Designing a nanobody against the flavin prenyltransferase UbiX

The binder covers a largely helical surface of bacterial UbiX, where nonpolar side chains lie among charged ones and short loops expose their backbone. All structures and binding effects here come from computational prediction, and none is a laboratory measurement.

Target sequence: MERSDQPVVVAVTGASGSVYGRRVVTALLSLGHPVHLVFSEAGLATWRHELGEVFEPGSLAPGELRRLLVVHRVDDLFAPIASGSFPHRGMVVAPCSTRTLAAVAGGLSSNLITRAADVCLKERRSLVLVVRETPLSAVHLENMLTVTRAGAMVLPACPGFYHRPRTVDEMVGFVAARALDHVVPGHGLGTVWNPAPAAATAGNVFE

Starting nanobody: DVQLVESGGGLVQPGGSLRLSCAASESILRWYAMAWYRQGPGEQRELVAVILLTGRTFYADSVKGRFTISRDNAKNMVYLLMSNLRPEDTAVYYCNRDPSSPWGQGTQVTVSS

The predicted pose of the binder on its target:
Amino acid sequence: MERSDQPVVVAVTGASGSVYGRRVVTALLSLGHPVHLVFSEAGLATWRHELGEVFEPGSLAPGELRRLLVVHRVDDLFAPIASGSFPHRGMVVAPCSTRTLAAVAGGLSSNLITRAADVCLKERRSLVLVVRETPLSAVHLENMLTVTRAGAMVLPACPGFYHRPRTVDEMVGFVAARALDHVVPGHGLGTVWNPAPAAATAGNVFE
Amino acid sequence: DVQLVESGGGLVQPGGSLRLSCAASESILRWYAMAWYRQGPGEQRELVAVILLTGRTFYADSVKGRFTISRDNAKNMVYLLMSNLRPEDTAVYYCNRDPSSPWGQGTQVTVSS
Repeated sequence: MERSDQPVVVAVTGASGSVYGRRVVTALLSLGHPVHLVFSEAGLATWRHELGEVFEPGSLAPGELRRLLVVHRVDDLFAPIASGSFPHRGMVVAPCSTRTLAAVAGGLSSNLITRAADVCLKERRSLVLVVRETPLSAVHLENMLTVTRAGAMVLPACPGFYHRPRTVDEMVGFVAARALDHVVPGHGLGTVWNPAPAAATAGNVFE
Repeated sequence: DVQLVESGGGLVQPGGSLRLSCAASESILRWYAMAWYRQGPGEQRELVAVILLTGRTFYADSVKGRFTISRDNAKNMVYLLMSNLRPEDTAVYYCNRDPSSPWGQGTQVTVSS
């Protein structure tokens, strides 16, 4: 329970799906995990457009949990997450734009987001890219394969329907929980495939 | 979208106890840490207690040892058990997931001798 002192790195980039980034950050904070958060400029603009609000760090969790959140500027290459010597549990890019995907695939560490992602790859830490784009070009697919071979997890923003979602919030939660599986395993938020035990279903449940 | 309804307040003598309840209209509480806040007459709203998804809790110094926050995610409920109440605890009590979310009407707690 007290193993939450290592942070998770979260980046929000300019693909549609700012709600995925918001859910990942709010879930991590609500689980008591420190978060280092970076927006690309396009990510901030998309956040404002899609969510109807300017990003405010204080609006993501109850006041006591605000101490867990550190926000970095995308151009601050002296931030701790730019260094492999800074320990953390891994990184989630949610949403991940095709530009950020391409930069990671090409090893182009020109800003804090792509530098932190490159650090994850070289240090063999979890890197989850919640890619959102449809349809996909051959270039996008090739870049996804490249980052997968380099050790990243490509996790497209493709919610499942096994849990019979009734709200957008439930669909967003599906994707967020899958991303969290790879940085804070055992979080307990996801939809688990859990068929009824054969003995229980055979007993007398045919109504 | 999500509606939070506080209940369980009332008039109680100093030293008494009350149990507040917070009901969500949807089963989304399992995604969020939840908190109780209170606002006394002419005062700003202040944080009282927080409960994480893990069950870990935090309390304002003024209520530590006297109040207990708990949650039941299966029932979409958050609770605040208040013991050894003092006149200073007189306030409207609110639950919420974060300060930017819409506030409920709250539930009044009055502690008077």

Numbering runs sequentially along each chain rather than by an antibody scheme. Each design is compared with the working design, the best so far, which at first is the starting nanobody.

1. Owing to two binder mutations, Tyr32 to Gln and Arg56 to Lys, the complex is predicted to weaken greatly. In the working design, Tyr32 in CDR1 hydrogen-bonds to target Arg23 and rests against Thr26, while Arg56 in CDR2 has no lasting contact. Glutamine lacks the ring's broad packing surface, but the variant cannot be placed reliably, so the cause is uncertain.

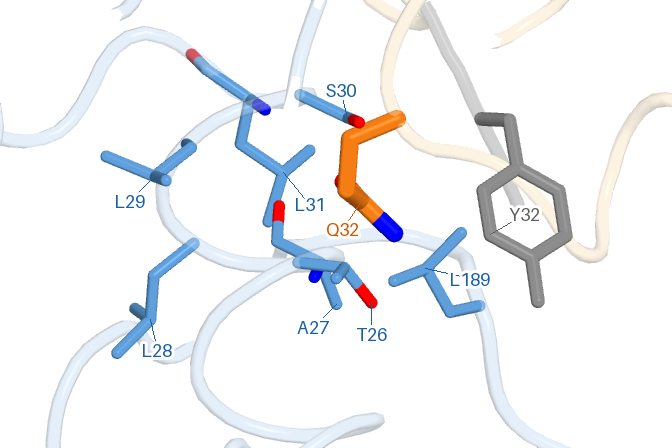
Tyr32 to Gln laid onto the earlier pose near target Thr26, Ala27 and Ser30, with the old side chain gray, the new one orange and the target blue. Dashes in these pictures mark polar contacts in a single prediction; only those that persist from model to model count as bonds in the text.

2. The complex formed by UbiX and the binder bearing Arg56 to Lys and Asp98 to Asn is likely about as tight as with the working design. Lys56 stays clear of the target. In CDR3, Asn98 keeps the aspartate's packing against target Ser59 and Ala61 and adds a hydrogen bond to the Ser59 backbone, with no evident benefit. Since Lys56 is tolerated here, Gln32 becomes the likelier cause of the first result.

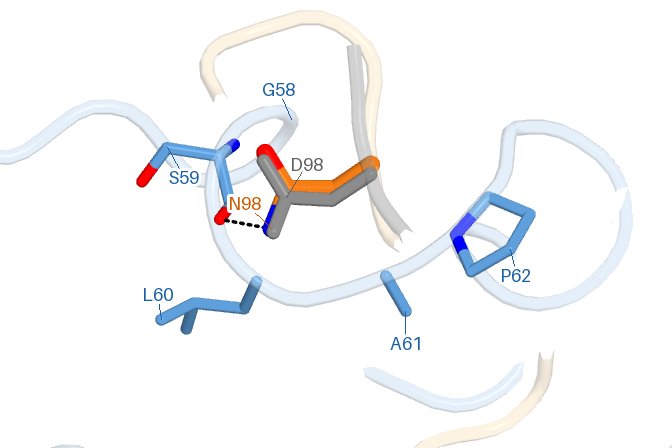
Asp98 to Asn beside target Ser59, Leu60 and Ala61.

3. Of the two, the working design and the variant with Ile28 to Lys and Val50 to Leu, neither is the better predicted binder. Position 28 in CDR1 only grazes target Asp169, and Glu170 too as lysine. In CDR2, the longer Leu50 keeps the valine's contact with target Pro62 and also reaches Leu65, so this nonpolar patch seems to have room to spare.

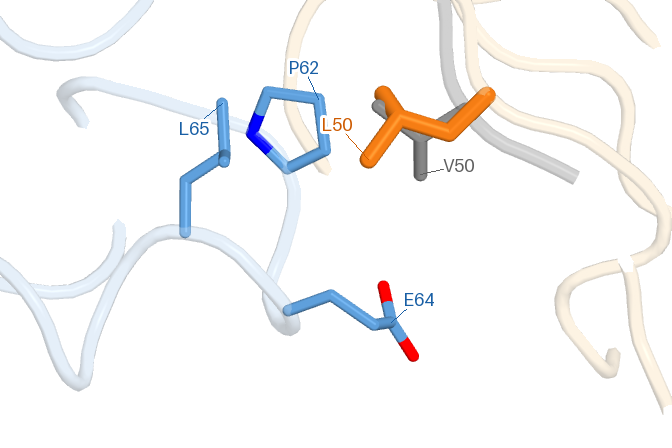
Val50 to Leu with target Pro62, Glu64 and Leu65.

4. Once Arg30 to Met and Ala33 to Thr are made in CDR1, the predicted interaction is severely undermined. Binder Arg30 had hydrogen-bonded to the backbone of target Leu189. Ala33 had nestled against target Ser30 and Pro62, hydrogen-bonding to that serine through its own backbone. A branched threonine may crowd this spot, but no dependable pose emerges and the mutations cannot be separated.

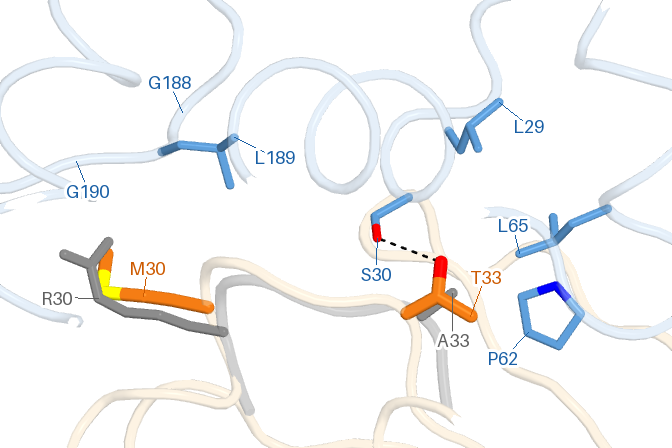
Ala33 to Thr and Arg30 to Met with target Ser30, Pro62 and Leu189.

5. By the model's reckoning, the variant with Ala35 to Gly and Asp98 to Ser binds far more weakly than the working design. Glycine removes the CDR1 methyl group that touched target Pro62, and Ser98 only brushes the surface. The binder shifts, Val50 and Leu52 lose their hold on target Pro62 and Leu65, and binder Asp61 ends up near the like-charged target Glu64. Fresh contacts from binder Tyr32 and Pro99 apparently do not compensate.

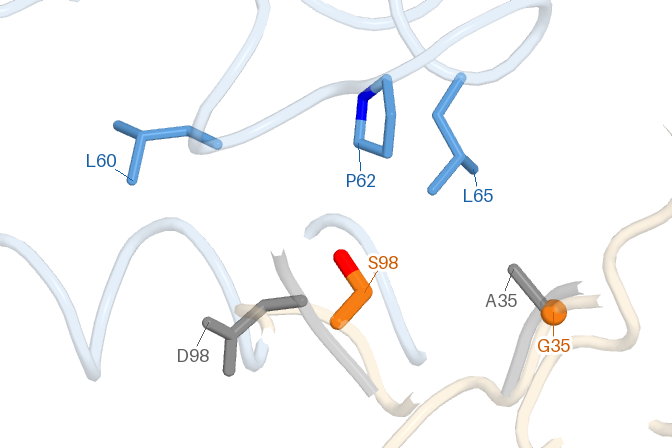
Asp98 to Ser and Ala35 to Gly near target Leu60, Pro62 and Leu65, with the old binder laid onto the new pose.

6. Leu53 to Val in CDR2, with Pro99 to Trp in CDR3, probably makes a much worse binder. Val53 keeps the backbone hydrogen bond to target Ser30 and the packing on Ser30 and Leu31, but misses Leu189. Where proline hardly touched, Trp99 lies against target Leu29, Leu60, Pro62 and Leu65 and bonds to the Leu60 backbone. However, the pose moves and binder Trp31 leaves target Arg23, Gly173 and Ala177, which may cost more than the new ring gains.

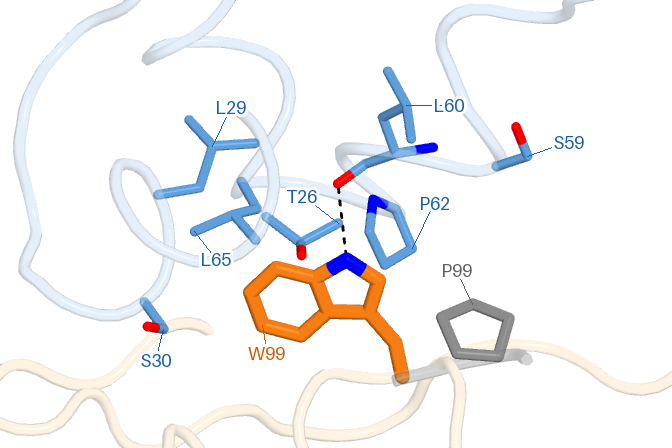
Pro99 to Trp among target Leu29, Leu60, Pro62 and Leu65, with the old binder laid onto the new pose.

7. With Ile28 to His and Arg97 to Tyr, the complex is expected to hold much as before. His28 packs against target Asp169 and hydrogen-bonds to it. In CDR3, Tyr97 skims target Ala61 and Pro62 as the arginine did, while binder Asp98 slips off Ala61. Both mutated positions seem peripheral and forgiving.

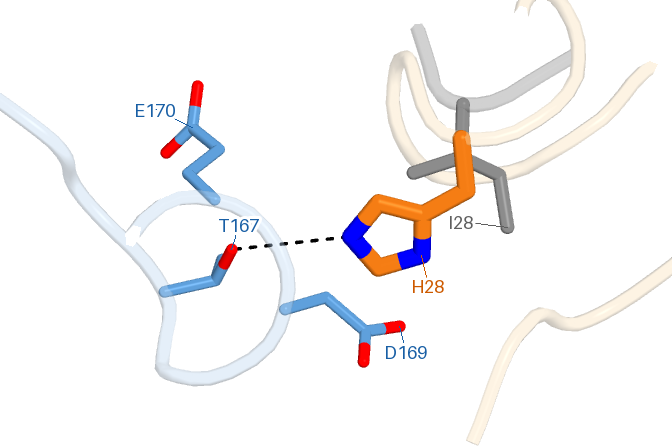
Ile28 to His near target Thr167, Asp169 and Glu170.

8. The complex with a binder bearing Tyr32 to His and Leu53 to Asp is likely far looser than with the working design. No convincing pose is found. Histidine may be too short to reproduce the tyrosine's contacts with target Arg23 and Thr26, and aspartate brings a charge where leucine met target Leu31 and Leu189.

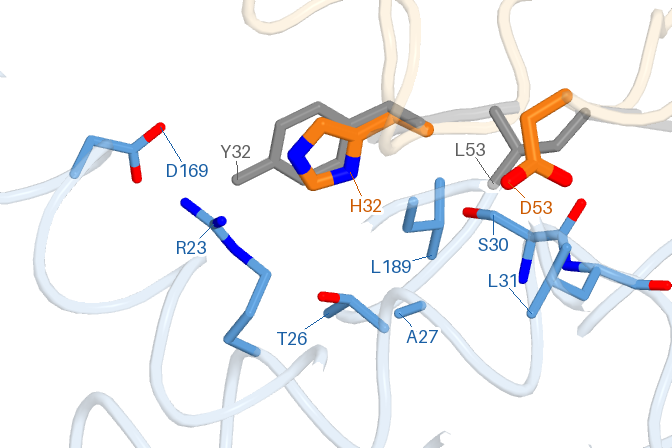
Leu53 to Asp and Tyr32 to His laid onto the earlier pose near target Arg23, Thr26, Leu31 and Leu189.

9. Between the working design and the variant with Leu53 to Asp and Phe58 to Tyr, the working design is the better predicted binder by far. Again the placement is unreliable. Phe58 in CDR2 had leaned on target Glu64, and tyrosine only adds a hydroxyl. Suspicion falls on Asp53, since burying a carboxylate among leucines is costly, though it is never tested alone.

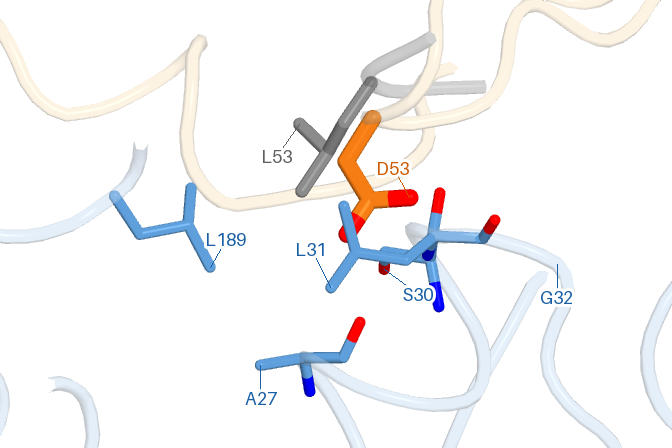
Leu53 to Asp laid onto the earlier pose near target Ser30, Leu31 and Leu189.

10. Once Leu53 to Phe and Ser100 to Glu are made, the modelled interaction deteriorates sharply, leaving no trustworthy pose. Phenylalanine is nonpolar but may be too bulky for the leucine's niche. Glutamate puts a long, charged side chain where the small CDR3 serine met target Ser59. Either could be responsible.

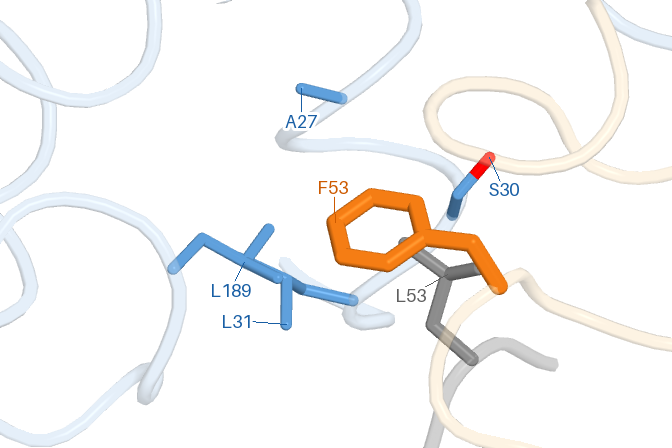
Leu53 to Phe with target Ala27, Ser30, Leu31 and Leu189.

11. By the model's reckoning, the Arg56 to Leu variant is a much weaker binder than the working design. Neither side chain touches the target consistently, and binder Arg30 and Leu47 even gain contacts, with target Gly190 and Gly63 respectively. The contacts do not explain the drop. Given the tolerance of lysine, a positive or simply polar residue may matter here.

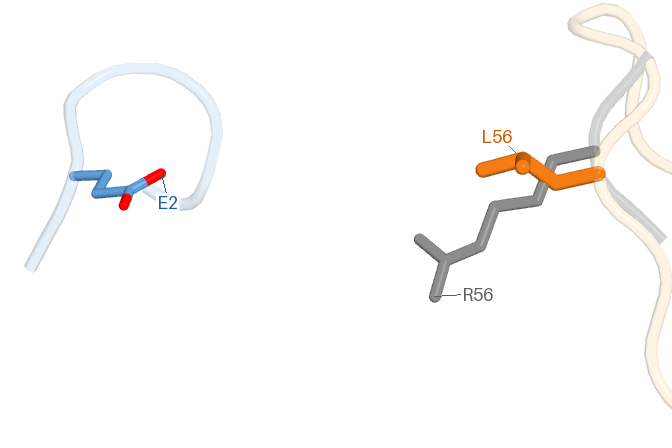
Arg56 to Leu with target Glu2.

12. Asp98 to Asn on its own is probably a neutral change for binding. The amide, which can donate a hydrogen bond, again finds the backbone of target Ser59 while packing on Ser59 and Ala61. An added bond need not pay, perhaps because it merely replaces one with water.

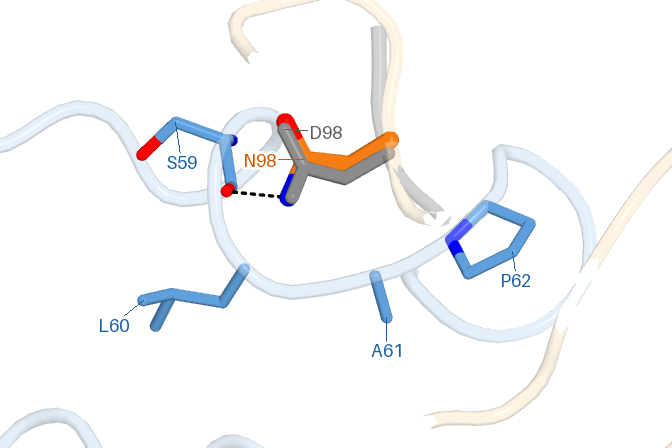
Asp98 to Asn next to target Ser59, Ala61 and Pro62.

13. Owing to Asp98 to Phe, the computed complex weakens greatly. The ring abandons target Ser59 and Ala61 for Leu29, Ser30, Pro62 and Leu65. As with Trp99, the binder moves and its Trp31 loses target Arg23, Gly173 and Ala177. A large aromatic in this part of CDR3 seems to win local packing at the expense of the CDR1 anchor.

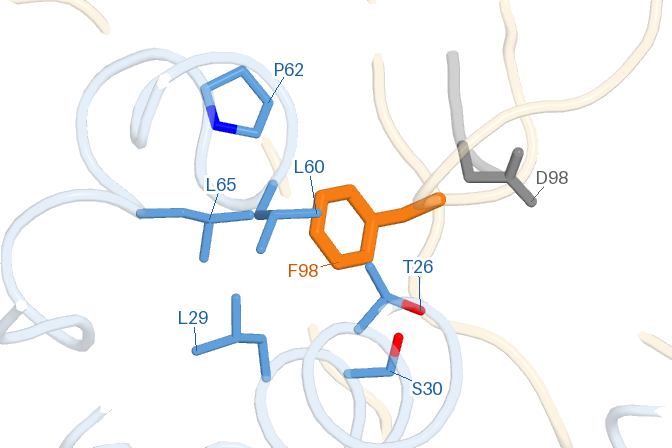
Asp98 to Phe among target Leu29, Ser30, Pro62 and Leu65, with the old binder laid onto the new pose.

14. The complex formed with the binder bearing Leu53 to Ile is likely no different in strength from that of the working design. Isoleucine keeps the backbone bond and the packing at target Ser30 and Leu31, but lets go of Leu189. That contact thus looks dispensable, which points toward Trp99 as the larger problem in design 6.

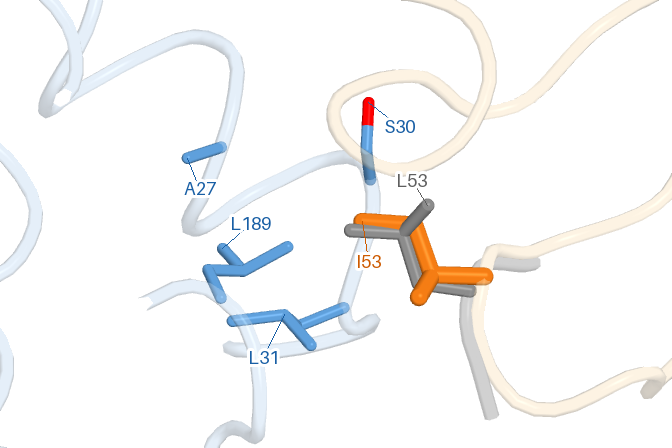
Leu53 to Ile with target Ser30, Leu31 and Leu189.

15. Of the working design and the Arg30 to Ser variant, the better predicted binder is the variant. Binder Ser30 gives up the hydrogen bond to the backbone of target Leu189 and only grazes that residue, while binder Leu53 loses touch with it. These losses do not explain the gain, though a short polar side chain may be easier to accommodate than a long, flexible one. This variant becomes the working design.

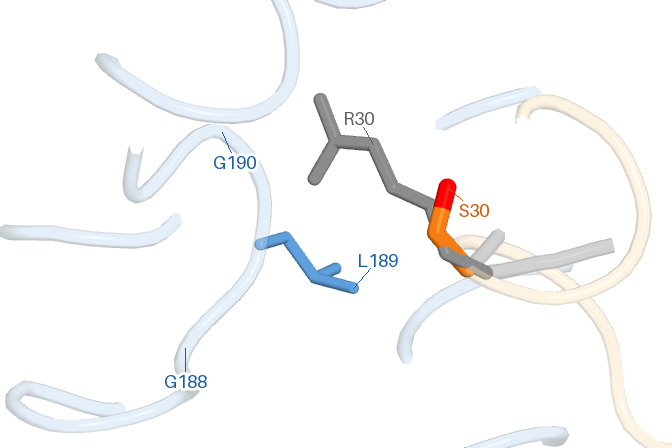
Arg30 to Ser beside target Gly188, Leu189 and Gly190.

16. Once Asp98 to Asn and Pro99 to Glu are added, the predicted interaction is strengthened. Asn98 again bonds to the backbone of target Ser59. Where proline skimmed the surface, Glu99 packs against target Pro62, hydrogen-bonds to the Gly63 backbone and forms a salt bridge with Arg66. Binder Tyr32 and Ser100 lose hydrogen bonds to target Arg23 and Ser59, respectively. Asn98 was neutral earlier, so Glu99 is the likelier contributor, although the pair may cooperate. Both mutations are carried forward.

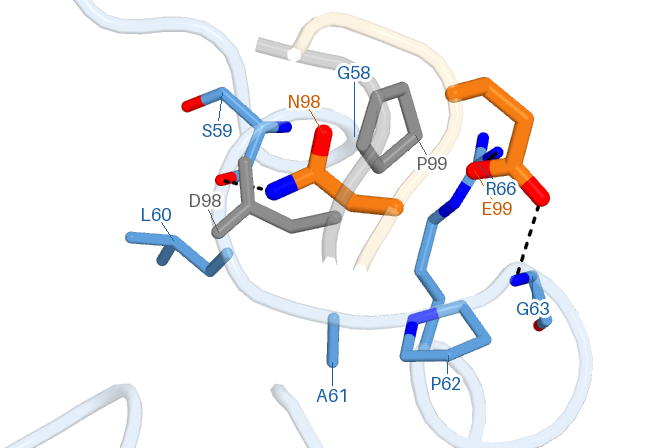
Asp98 to Asn and Pro99 to Glu with target Ser59, Pro62, Gly63 and Arg66.

17. By the model's reckoning, the Phe58 to Lys variant binds more weakly than the working design. Lysine still lies against target Glu64 and forms a salt bridge with it, but also approaches the positive Arg67, and binder Val50 comes off target Pro62. Repulsion and lost packing plausibly outweigh the new charge pair, so Phe58 stays.

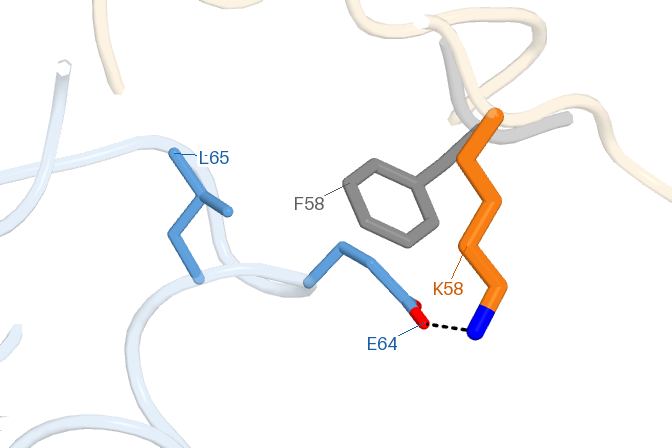
Phe58 to Lys with target Glu64 and Leu65.

The best design overall is design 16, which carries Arg30 to Ser, Asp98 to Asn and Pro99 to Glu. It is predicted to bind far better than the starting nanobody, with a confidently modelled interface.

Final nanobody: DVQLVESGGGLVQPGGSLRLSCAASESILSWYAMAWYRQGPGEQRELVAVILLTGRTFYADSVKGRFTISRDNAKNMVYLLMSNLRPEDTAVYYCNRNESSPWGQGTQVTVSS

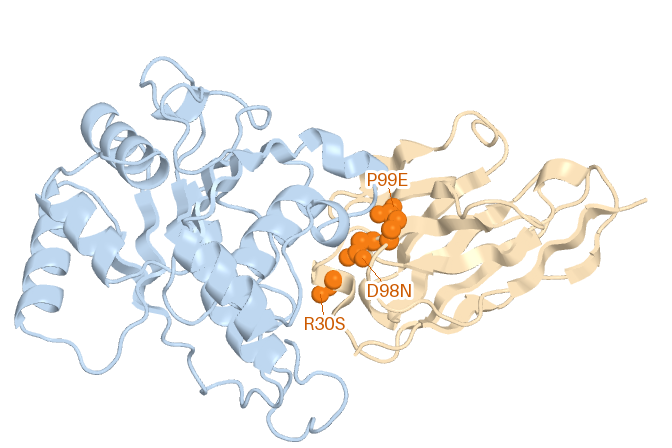
The final complex, with the target pale blue, the binder pale orange and side chains that differ from the start shown as orange spheres.

For this target, the predictions favor a large aromatic at binder position 31, seated among target Arg23, Ala27, Gly173, Ala176, Ala177 and Leu189, with Tyr32 against target Thr26. The backbones of binder positions 33 and 53 hydrogen-bond to target Ser30, and the favored side chains are alanine at 33 and leucine or isoleucine at 53. Nonpolar binder residues at 35, 50 and 52 cover target Pro62 and Leu65, and Phe58 suits target Glu64 better than lysine does.

Around that core, the predictions favor serine at binder position 30, arginine or lysine at 56, and Asn98 paired with Glu99 to meet the target's exposed backbone and Arg66. They argue against bulky aromatics at 98 or 99, leucine at 56 and, less certainly, replacing Tyr32 or putting a charge or a ring at 53. A new contact appears worthwhile only when it leaves the main packing in place.